User: What is the target, and where does the binder sit?

Model: The target is MobC, a plasmid mobilization relaxosome protein from Bacteroidales. A 70-residue minibinder lies against a mostly helical site, rich in nonpolar side chains with charged ones nearby. All structures and effects described here are computed predictions of the interface, not measurements.

User: Here is the target: MKSPKNPNRPRGGRPPKPETERLKRRLVVCLTETDYDALCRKARVAGLVCAEYARRALARSIVRARMTPEMLTLLRQLTGMANNLNQLARMAHVAGYGRDAATLAALVDRIDTLLTRIDKLP

And the starting binder: DEWAELAEEIEALDADPDPTLDDVVDAIREFRRLIRALMREGGSGAGSPATQRGVIALANLVQDFLDRNQ

Predicted complex (target, then binder):
Amino acid sequence: MKSPKNPNRPRGGRPPKPETERLKRRLVVCLTETDYDALCRKARVAGLVCAEYARRALARSIVRARMTPEMLTLLRQLTGMANNLNQLARMAHVAGYGRDAATLAALVDRIDTLLTRIDKLP
Amino acid sequence: DEWAELAEEIEALDADPDPTLDDVVDAIREFRRLIRALMREGGSGAGSPATQRGVIALANLVQDFLDRNQ
Repeated sequence: MKSPKNPNRPRGGRPPKPETERLKRRLVVCLTETDYDALCRKARVAGLVCAEYARRALARSIVRARMTPEMLTLLRQLTGMANNLNQLARMAHVAGYGRDAATLAALVDRIDTLLTRIDKLP
Repeated sequence: DEWAELAEEIEALDADPDPTLDDVVDAIREFRRLIRALMREGGSGAGSPATQRGVIALANLVQDFLDRNQ
């Protein structure tokens, strides 16, 4: 079944929108079922029909580079370092801050270095 | 408390079934800002409950994102 071009368009013609608001160009994009469902969920949360959500997202988006092997590696390292930080912080709380304090400070420095590398990636 | 605010924001983001890479990177940037504040204090605040909550929340967000994106 062919869908109408715009089923909500009134009969008899409404005055045209200003030139800057007219929708003049079409783009056909095919999505997986999963991606389509995700798009429509986001549109519903935003209170928009799917096409309007897509238009606004495209107008405002910057396409980031795909998840690179370097980004994946850094994100995995970040989760490991965050878990280590939490573990050391618990131990320092119980045992005091002596040798553990220096180790904790060193780990915080390493986390900052990792976060700097993440921020530099495109 | 900034760490508690970050934790709440990240937890809310992690509850989203489809966060974008942009969303995750923005959370990482805020996390870095607070880590740098910890560095200025010599790391002494790392044991606080709010800091622990924020660290755990970020680790969960990134791990959940990795699991979804393989």

What does the binder mutant p.Arg32Leu + p.Ala46Phe + p.Ile56Arg do?

Model: Binder Arg32, in helix 2, touches target Leu115 and salt-bridges Asp119. Ala46, in a loop, meets target Leu104, and Ile56, in helix 3, meets target Asn86. The mutant is expected to enhance affinity greatly and becomes the current lead. In a shifted pose, Leu32 rests against target Val108, Ile111 and Asp112, while Phe46 reaches target Leu88, Ala89, Ala92, Tyr97 and Leu104. Arg56 only grazes the target. Covering more nonpolar surface probably helps, though no swap is isolated.

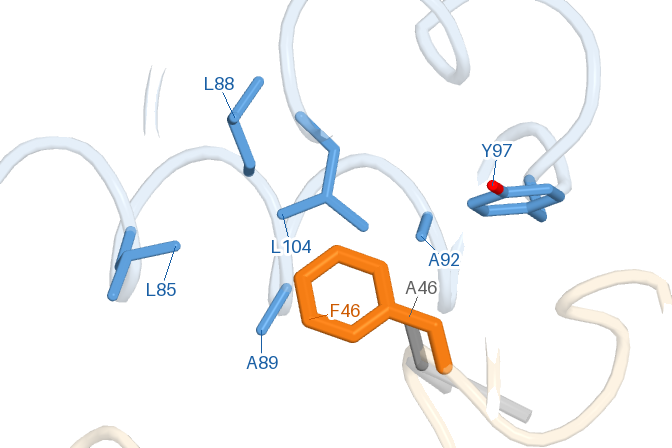
Binder p.Ala46Phe near target Leu88, Tyr97 and Leu104, with the old binder overlaid on the new pose (old side chain gray, new orange, target blue). Dashes in these pictures mark polar contacts in a single prediction; the description keeps to bonds found in a majority of the models.

User: Building on that, what about p.Leu21Val + p.Gly42Val + p.Phe46Ile?

Model: Leu21, in helix 2, touches target Met71 and Ile118, loop residue Gly42 brushes target Tyr97, and Phe46 fills the patch just described. Expected affinity falls sharply, and no reliable pose emerges. Shrinking two nonpolar contacts may be responsible.

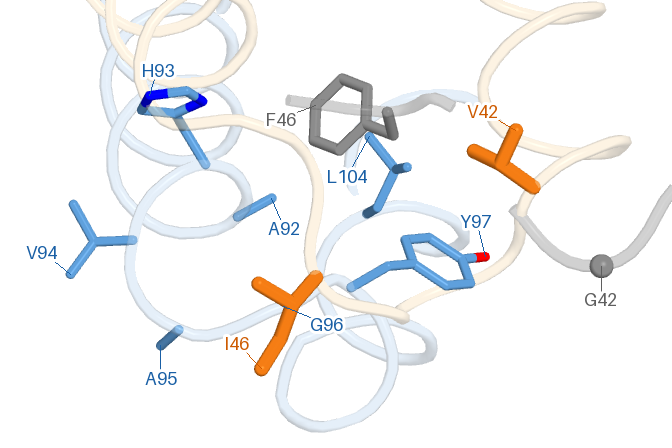
Swaps p.Phe46Ile + p.Gly42Val overlaid on the lead's pose, near target Tyr97 and Leu104.

User: And p.Leu21Ile + p.Ile28Leu?

Model: Leu21 meets target Met71 and Ile118, and Ile28 meets target Leu78 and Leu115. The pair is expected to reduce affinity greatly. The binder cannot be placed confidently, but since size is unchanged, side-chain branching may matter.

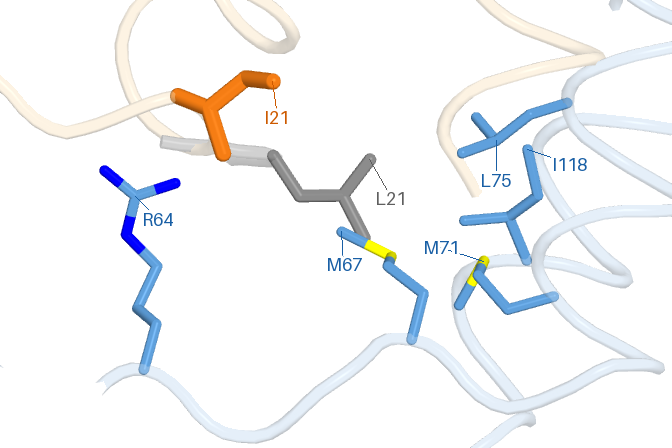
Swap p.Leu21Ile overlaid on the lead's pose, near target Met71 and Ile118.

User: How does p.Leu32Ile + p.Arg36Leu + p.Leu66Ala fare?

Model: Leu32 touches target Val108, Ile111 and Asp112, Arg36 salt-bridges target Asp109 and Asp112, and Leu66 touches target Leu75 and Arg76. A large reduction in affinity is expected. Ile32 and Leu36 still meet target Val108, but the salt bridges vanish and Ala66 hardly reaches the target. Lost charge pairing and packing could both contribute.

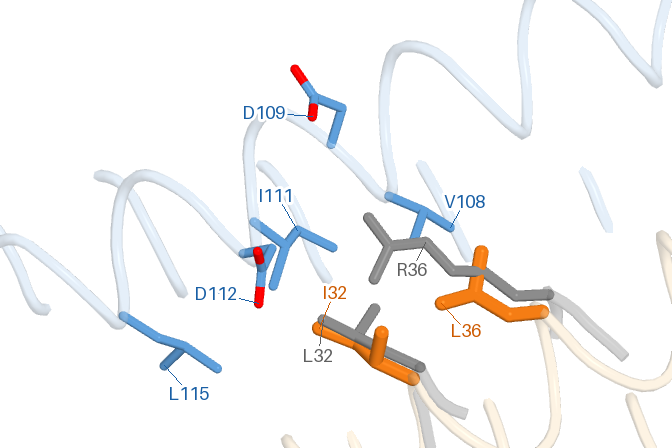
Swaps p.Leu32Ile + p.Arg36Leu beside target Val108, Asp109 and Asp112.

User: What about p.Gln52Ile + p.Arg56Glu + p.Phe65Leu, all in helix 3?

Model: Gln52 hydrogen-bonds to target His93, Arg56 grazes target Asn86, and Phe65 lies against target Met67 and Leu75. This is expected to reduce affinity substantially. The pose shifts, taking Ile52 to target Asp100 and Thr103, Glu56 to target Leu107, and Leu65 to target Met71. Losing the hydrogen bond may help dislodge the helix.

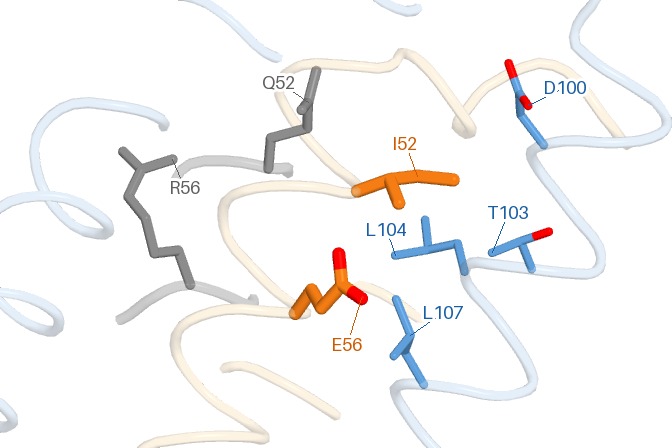
Swaps p.Gln52Ile + p.Arg56Glu near target Asp100, Thr103 and Leu107, with the old binder overlaid.

User: And the loop swaps p.Asp18Trp + p.Gly47Asn?

Model: Asp18 salt-bridges target Arg64, and the Gly47 backbone hydrogen-bonds to target His93. Predicted affinity drops steeply. Trp18 meets target Ala57 instead, Asn47 still bonds to target His93, and Phe46 loses target Leu88. The missing charge pair is one plausible cost.

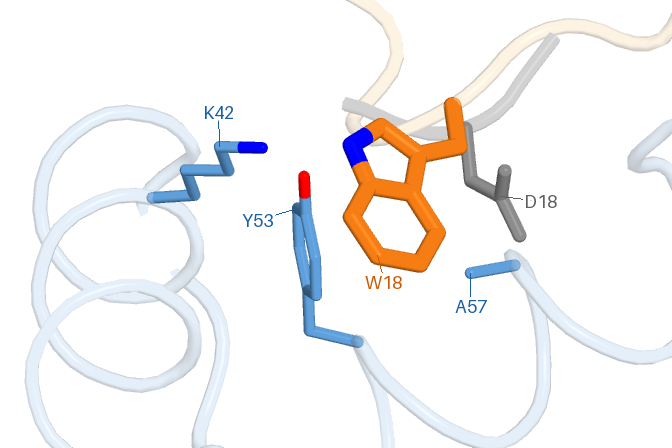
Swap p.Asp18Trp near target Tyr53 and Ala57, with the old binder overlaid.

User: What happens with p.Leu32Arg + p.Gly47Ala?

Model: Leu32 sits against target Val108, Ile111 and Asp112, and Gly47 bonds to target His93. The mutant is expected to reduce affinity greatly. Arg32 salt-bridges target Asp112 but leaves Val108 and Ile111, and Ala47 makes no lasting contact. The new charge pair apparently cannot repay those losses.

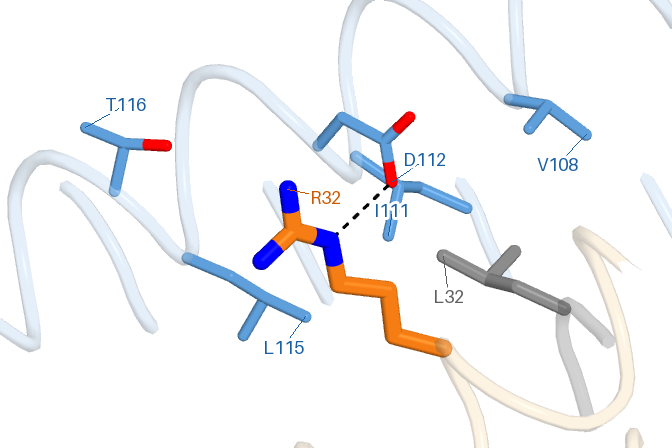
Swap p.Leu32Arg beside target Val108, Ile111 and Asp112.

User: And p.Gly47Leu + p.Asn69Asp?

Model: Gly47 bonds to target His93, while Asn69, in helix 3, touches target Met67. Much lower affinity is expected. Asp69 keeps that contact, but Leu47 moves onto target Ala89 in a shifted pose, and Phe46 loses target Leu88 and Ala92. The leucine may displace its aromatic neighbor.

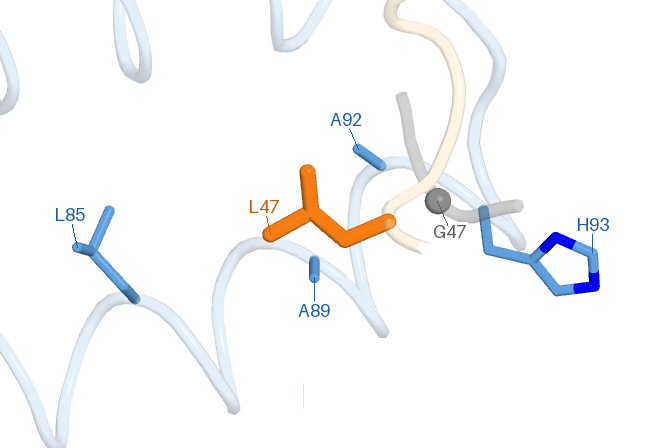
Swap p.Gly47Leu beside target Ala89 and His93.

User: How about p.Arg29His + p.Phe65Leu?

Model: Arg29, in helix 2, salt-bridges target Asp119, and Phe65 spans target Met67 and Leu75. These swaps are expected to reduce affinity sharply. His29 hydrogen-bonds to target Asp119, Leu65 keeps only target Leu75, and Phe46 loses target Ala89 and Ala92. Poorer aromatic packing may explain it.

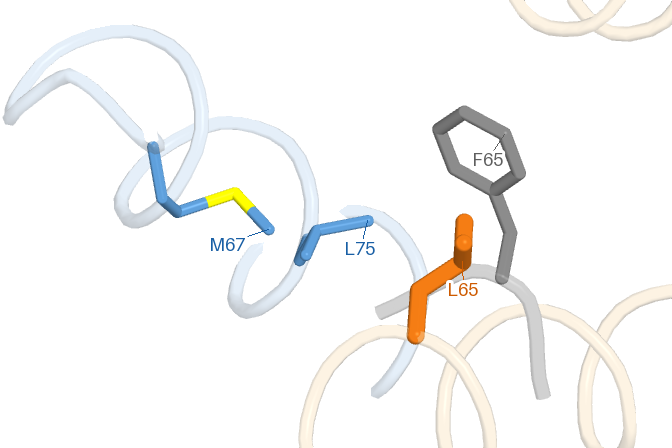
Swap p.Phe65Leu beside target Met67 and Leu75.

User: What does p.Val55Asn + p.Ala59Thr do?

Model: In helix 3, Val55 touches target Leu85, Asn86 and Ala89, and Ala59 touches target Ala82. It is expected to reduce affinity. Both replacements merely skim the surface, suggesting that polar groups suit this largely nonpolar stretch poorly.

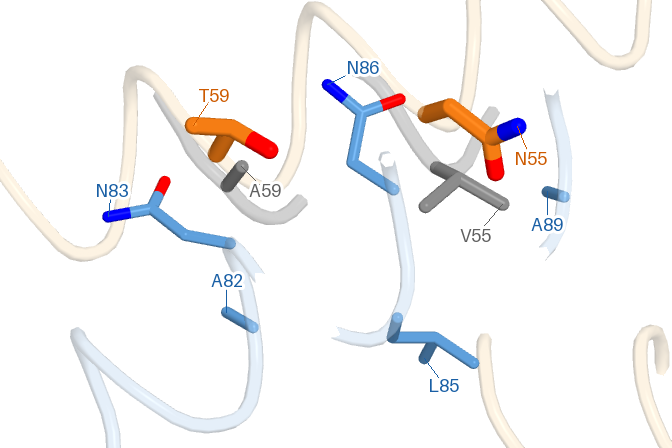
Swaps p.Val55Asn + p.Ala59Thr beside target Ala82, Asn86 and Ala89.

User: And p.Ile28Leu + p.Gln52Asn?

Model: Ile28 meets target Leu78 and Leu115, and Gln52 meets target Ala89 and His93. A large loss of affinity is expected, with no dependable pose. The shorter amide might miss target His93, but p.Ile28Leu also appears in another poorly placed mutant.

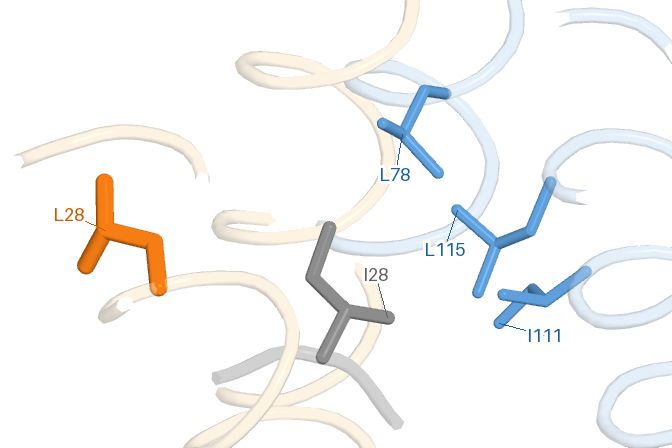
Swap p.Ile28Leu overlaid on the lead's pose, near target Leu78 and Leu115.

User: What about p.Arg29Tyr + p.Arg36Met + p.Gln52Arg?

Model: Arg29 pairs with target Asp119, Arg36 with target Asp109 and Asp112, and Gln52 bonds to target His93. Expected affinity is far lower. The pose is too uncertain to read contacts, though removing positive charges opposite the aspartates could hurt.

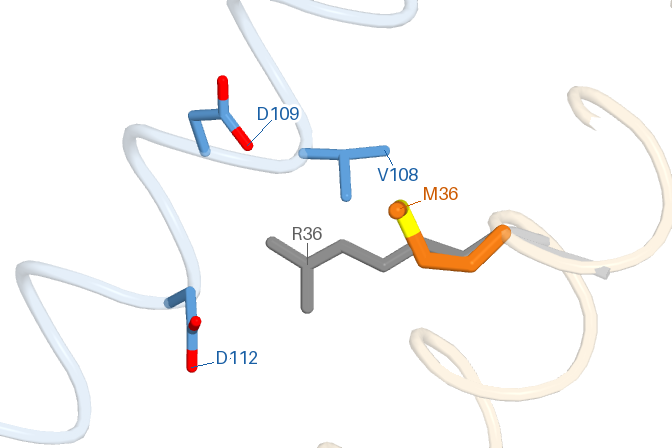
Swap p.Arg36Met overlaid on the lead's pose, near target Asp109 and Asp112.

User: And p.Ile28Val + p.Ile35Lys + p.Gln52His?

Model: Ile28 touches target Leu78 and Leu115, Ile35 touches target Val108, and Gln52 bonds to target His93. The combination is expected to reduce affinity greatly, again without a trustworthy pose. Putting lysine against nonpolar surface is one possible cause.

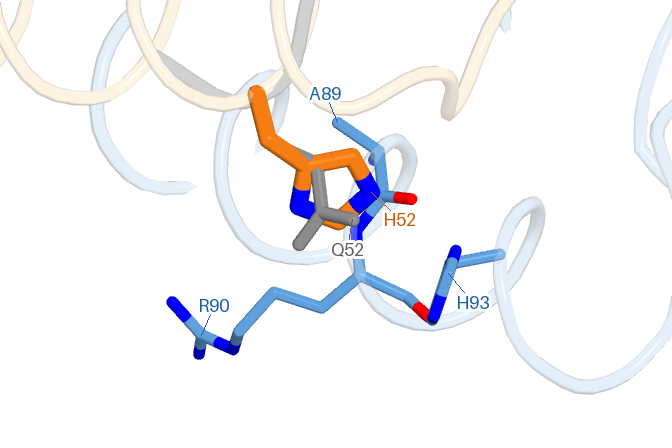
Swap p.Gln52His overlaid on the lead's pose, near target Ala89 and His93.

User: How does p.Phe31Val + p.Leu66Tyr fare?

Model: Phe31, in helix 2, touches target Leu85, and Leu66 touches target Leu75 and Arg76. The pair is expected to enhance affinity, and both swaps join the current lead. Tyr66 keeps those partners and adds target Leu72. Val31 scarcely reaches target Leu85, which binder Ile35 now contacts. The broader ring and this repacking may each contribute.

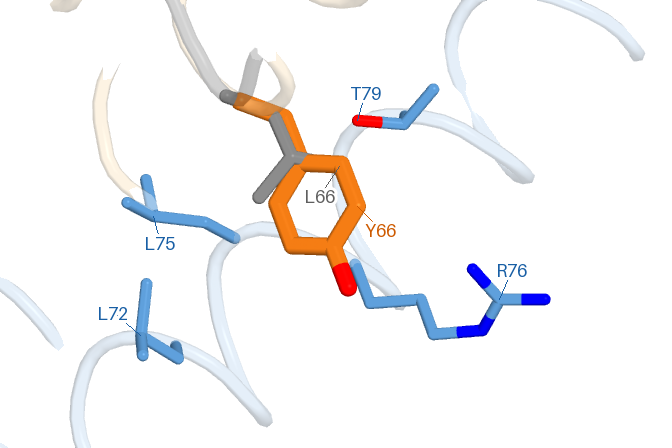
Swap p.Leu66Tyr beside target Leu72, Leu75 and Arg76.

User: From there, what does p.Gly43Ile + p.Gln52Leu do?

Model: Loop residue Gly43 brushes target Tyr97, and Gln52 bonds to target His93. It is expected to reduce affinity greatly. The binder sits differently, with Ile43 on target Ala89 and Leu52 on target Asp100, Thr103 and Leu104. A lost polar anchor or a stiffer loop could be why.

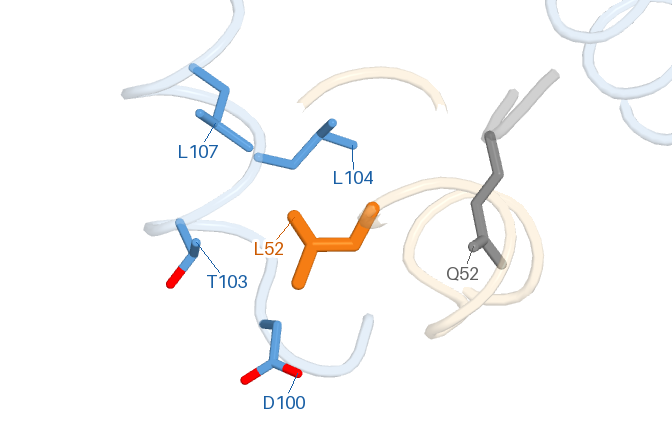
Swap p.Gln52Leu near target Asp100, Thr103 and Leu104, with the old binder overlaid.

User: And p.Arg29Met + p.Phe46Tyr + p.Arg56Ser?

Model: Arg29 meets target Leu115 and Asp119, Phe46 fills the patch around target Leu88, and Arg56 grazes target Asn86. Expected affinity is about the same, so the current lead stays. Met29 and Ser56 make little contact, while Tyr46 keeps much of the patch and hydrogen-bonds to the backbone of target Leu85. The Arg29 salt bridge seems dispensable, unless that bond compensates.

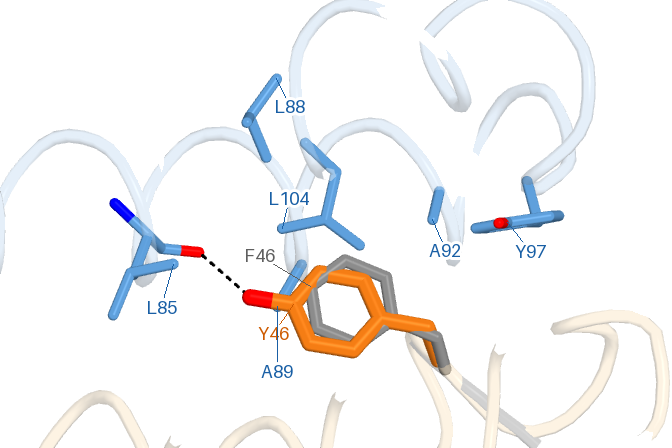
Swap p.Phe46Tyr beside target Leu85, Leu88 and Leu104.

User: What about p.Ile35Val + p.Arg56Ala?

Model: Ile35 touches target Leu85 and Leu104, and Arg56 skims target Asn86. Little change in affinity is expected, and neither swap is kept. Val35 just brushes target Val108, and the Ala56 backbone bonds to target Asn86. Both positions appear to tolerate smaller side chains.

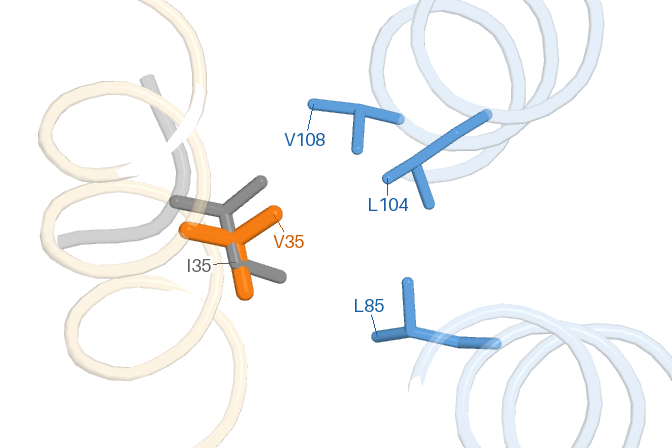
Swap p.Ile35Val beside target Leu85, Leu104 and Val108.

User: And p.Pro19Val + p.Gly47Arg?

Model: Both loop residues hydrogen-bond through their backbones, Pro19 to target Arg64 and Gly47 to target His93. Predicted affinity holds roughly steady, so the current lead stands. Val19 has no stable contact and binder Asp18 loses its salt bridge, but Arg47 keeps its bond and adds others to the backbone of target His93 and Val94. Gains and losses may cancel.

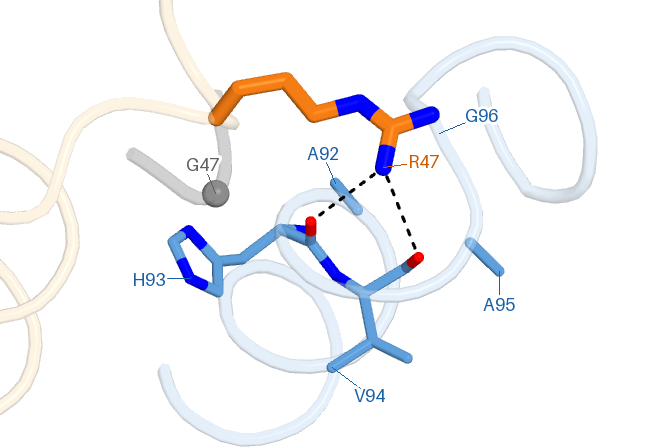
Swap p.Gly47Arg near target His93 and Val94, with the old binder overlaid.

User: How about p.Ile28Met + p.Arg29Glu + p.Val55Ile?

Model: Ile28 touches target Leu78 and Leu115, Arg29 pairs with target Asp119, and Val55 touches target Leu85, Asn86 and Ala89. Affinity is expected to stay similar, and the swaps are not kept. Met28 adds target Ile111, Glu29 loses the salt bridge, and Ile55 retains its partners. Even reversed charge seems tolerable at position 29 when nonpolar packing survives.

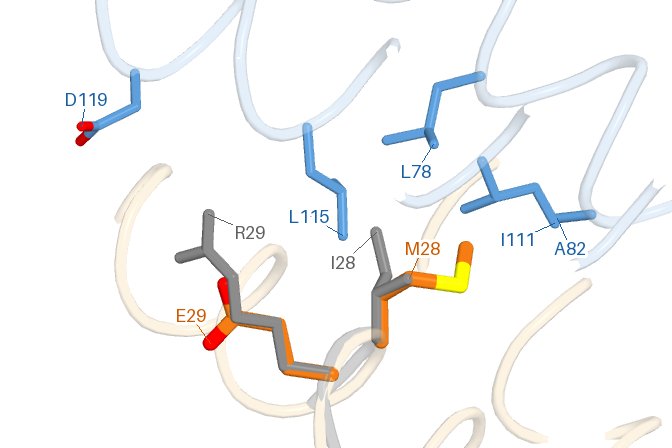
Swaps p.Ile28Met + p.Arg29Glu beside target Leu78, Ile111 and Asp119.

User: Which design ranks best overall?

Model: The one carrying p.Phe31Val + p.Arg32Leu + p.Ala46Phe + p.Ile56Arg + p.Leu66Tyr, with a confidently modelled interface and far higher expected affinity than the start.

Its sequence is: DEWAELAEEIEALDADPDPTLDDVVDAIREVLRLIRALMREGGSGFGSPATQRGVRALANLVQDFYDRNQ

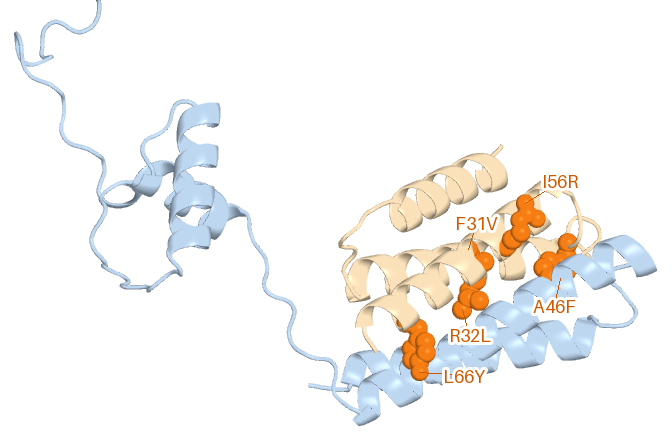
The final complex, target pale blue and binder pale orange, with side chains that differ from the start as orange spheres.

User: What does this target want from a binder?

Model: Because swaps come in groups, each position's role is inferred. The predictions favor an aromatic ring at binder position 46 against target Leu88 and Leu104, leucine at 32 against target Val108 and Ile111, and aromatics at 65 and 66 around target Leu75. Nonpolar side chains suit binder positions 21, 28, 55 and 59, with shape apparently mattering at 21 and 28. Among polar contacts, they favor binder Arg36 opposite target Asp109 and Asp112, and binder Gln52 at target His93.

Binder positions 29 and 56 look more permissive, and 47 can accept arginine, though mutants with asparagine, alanine or leucine there fare poorly. The predictions argue against replacing binder Gln52 or Arg36, shrinking the rings at 46 and 65, or putting polar side chains at 32, 35, 55 or 59.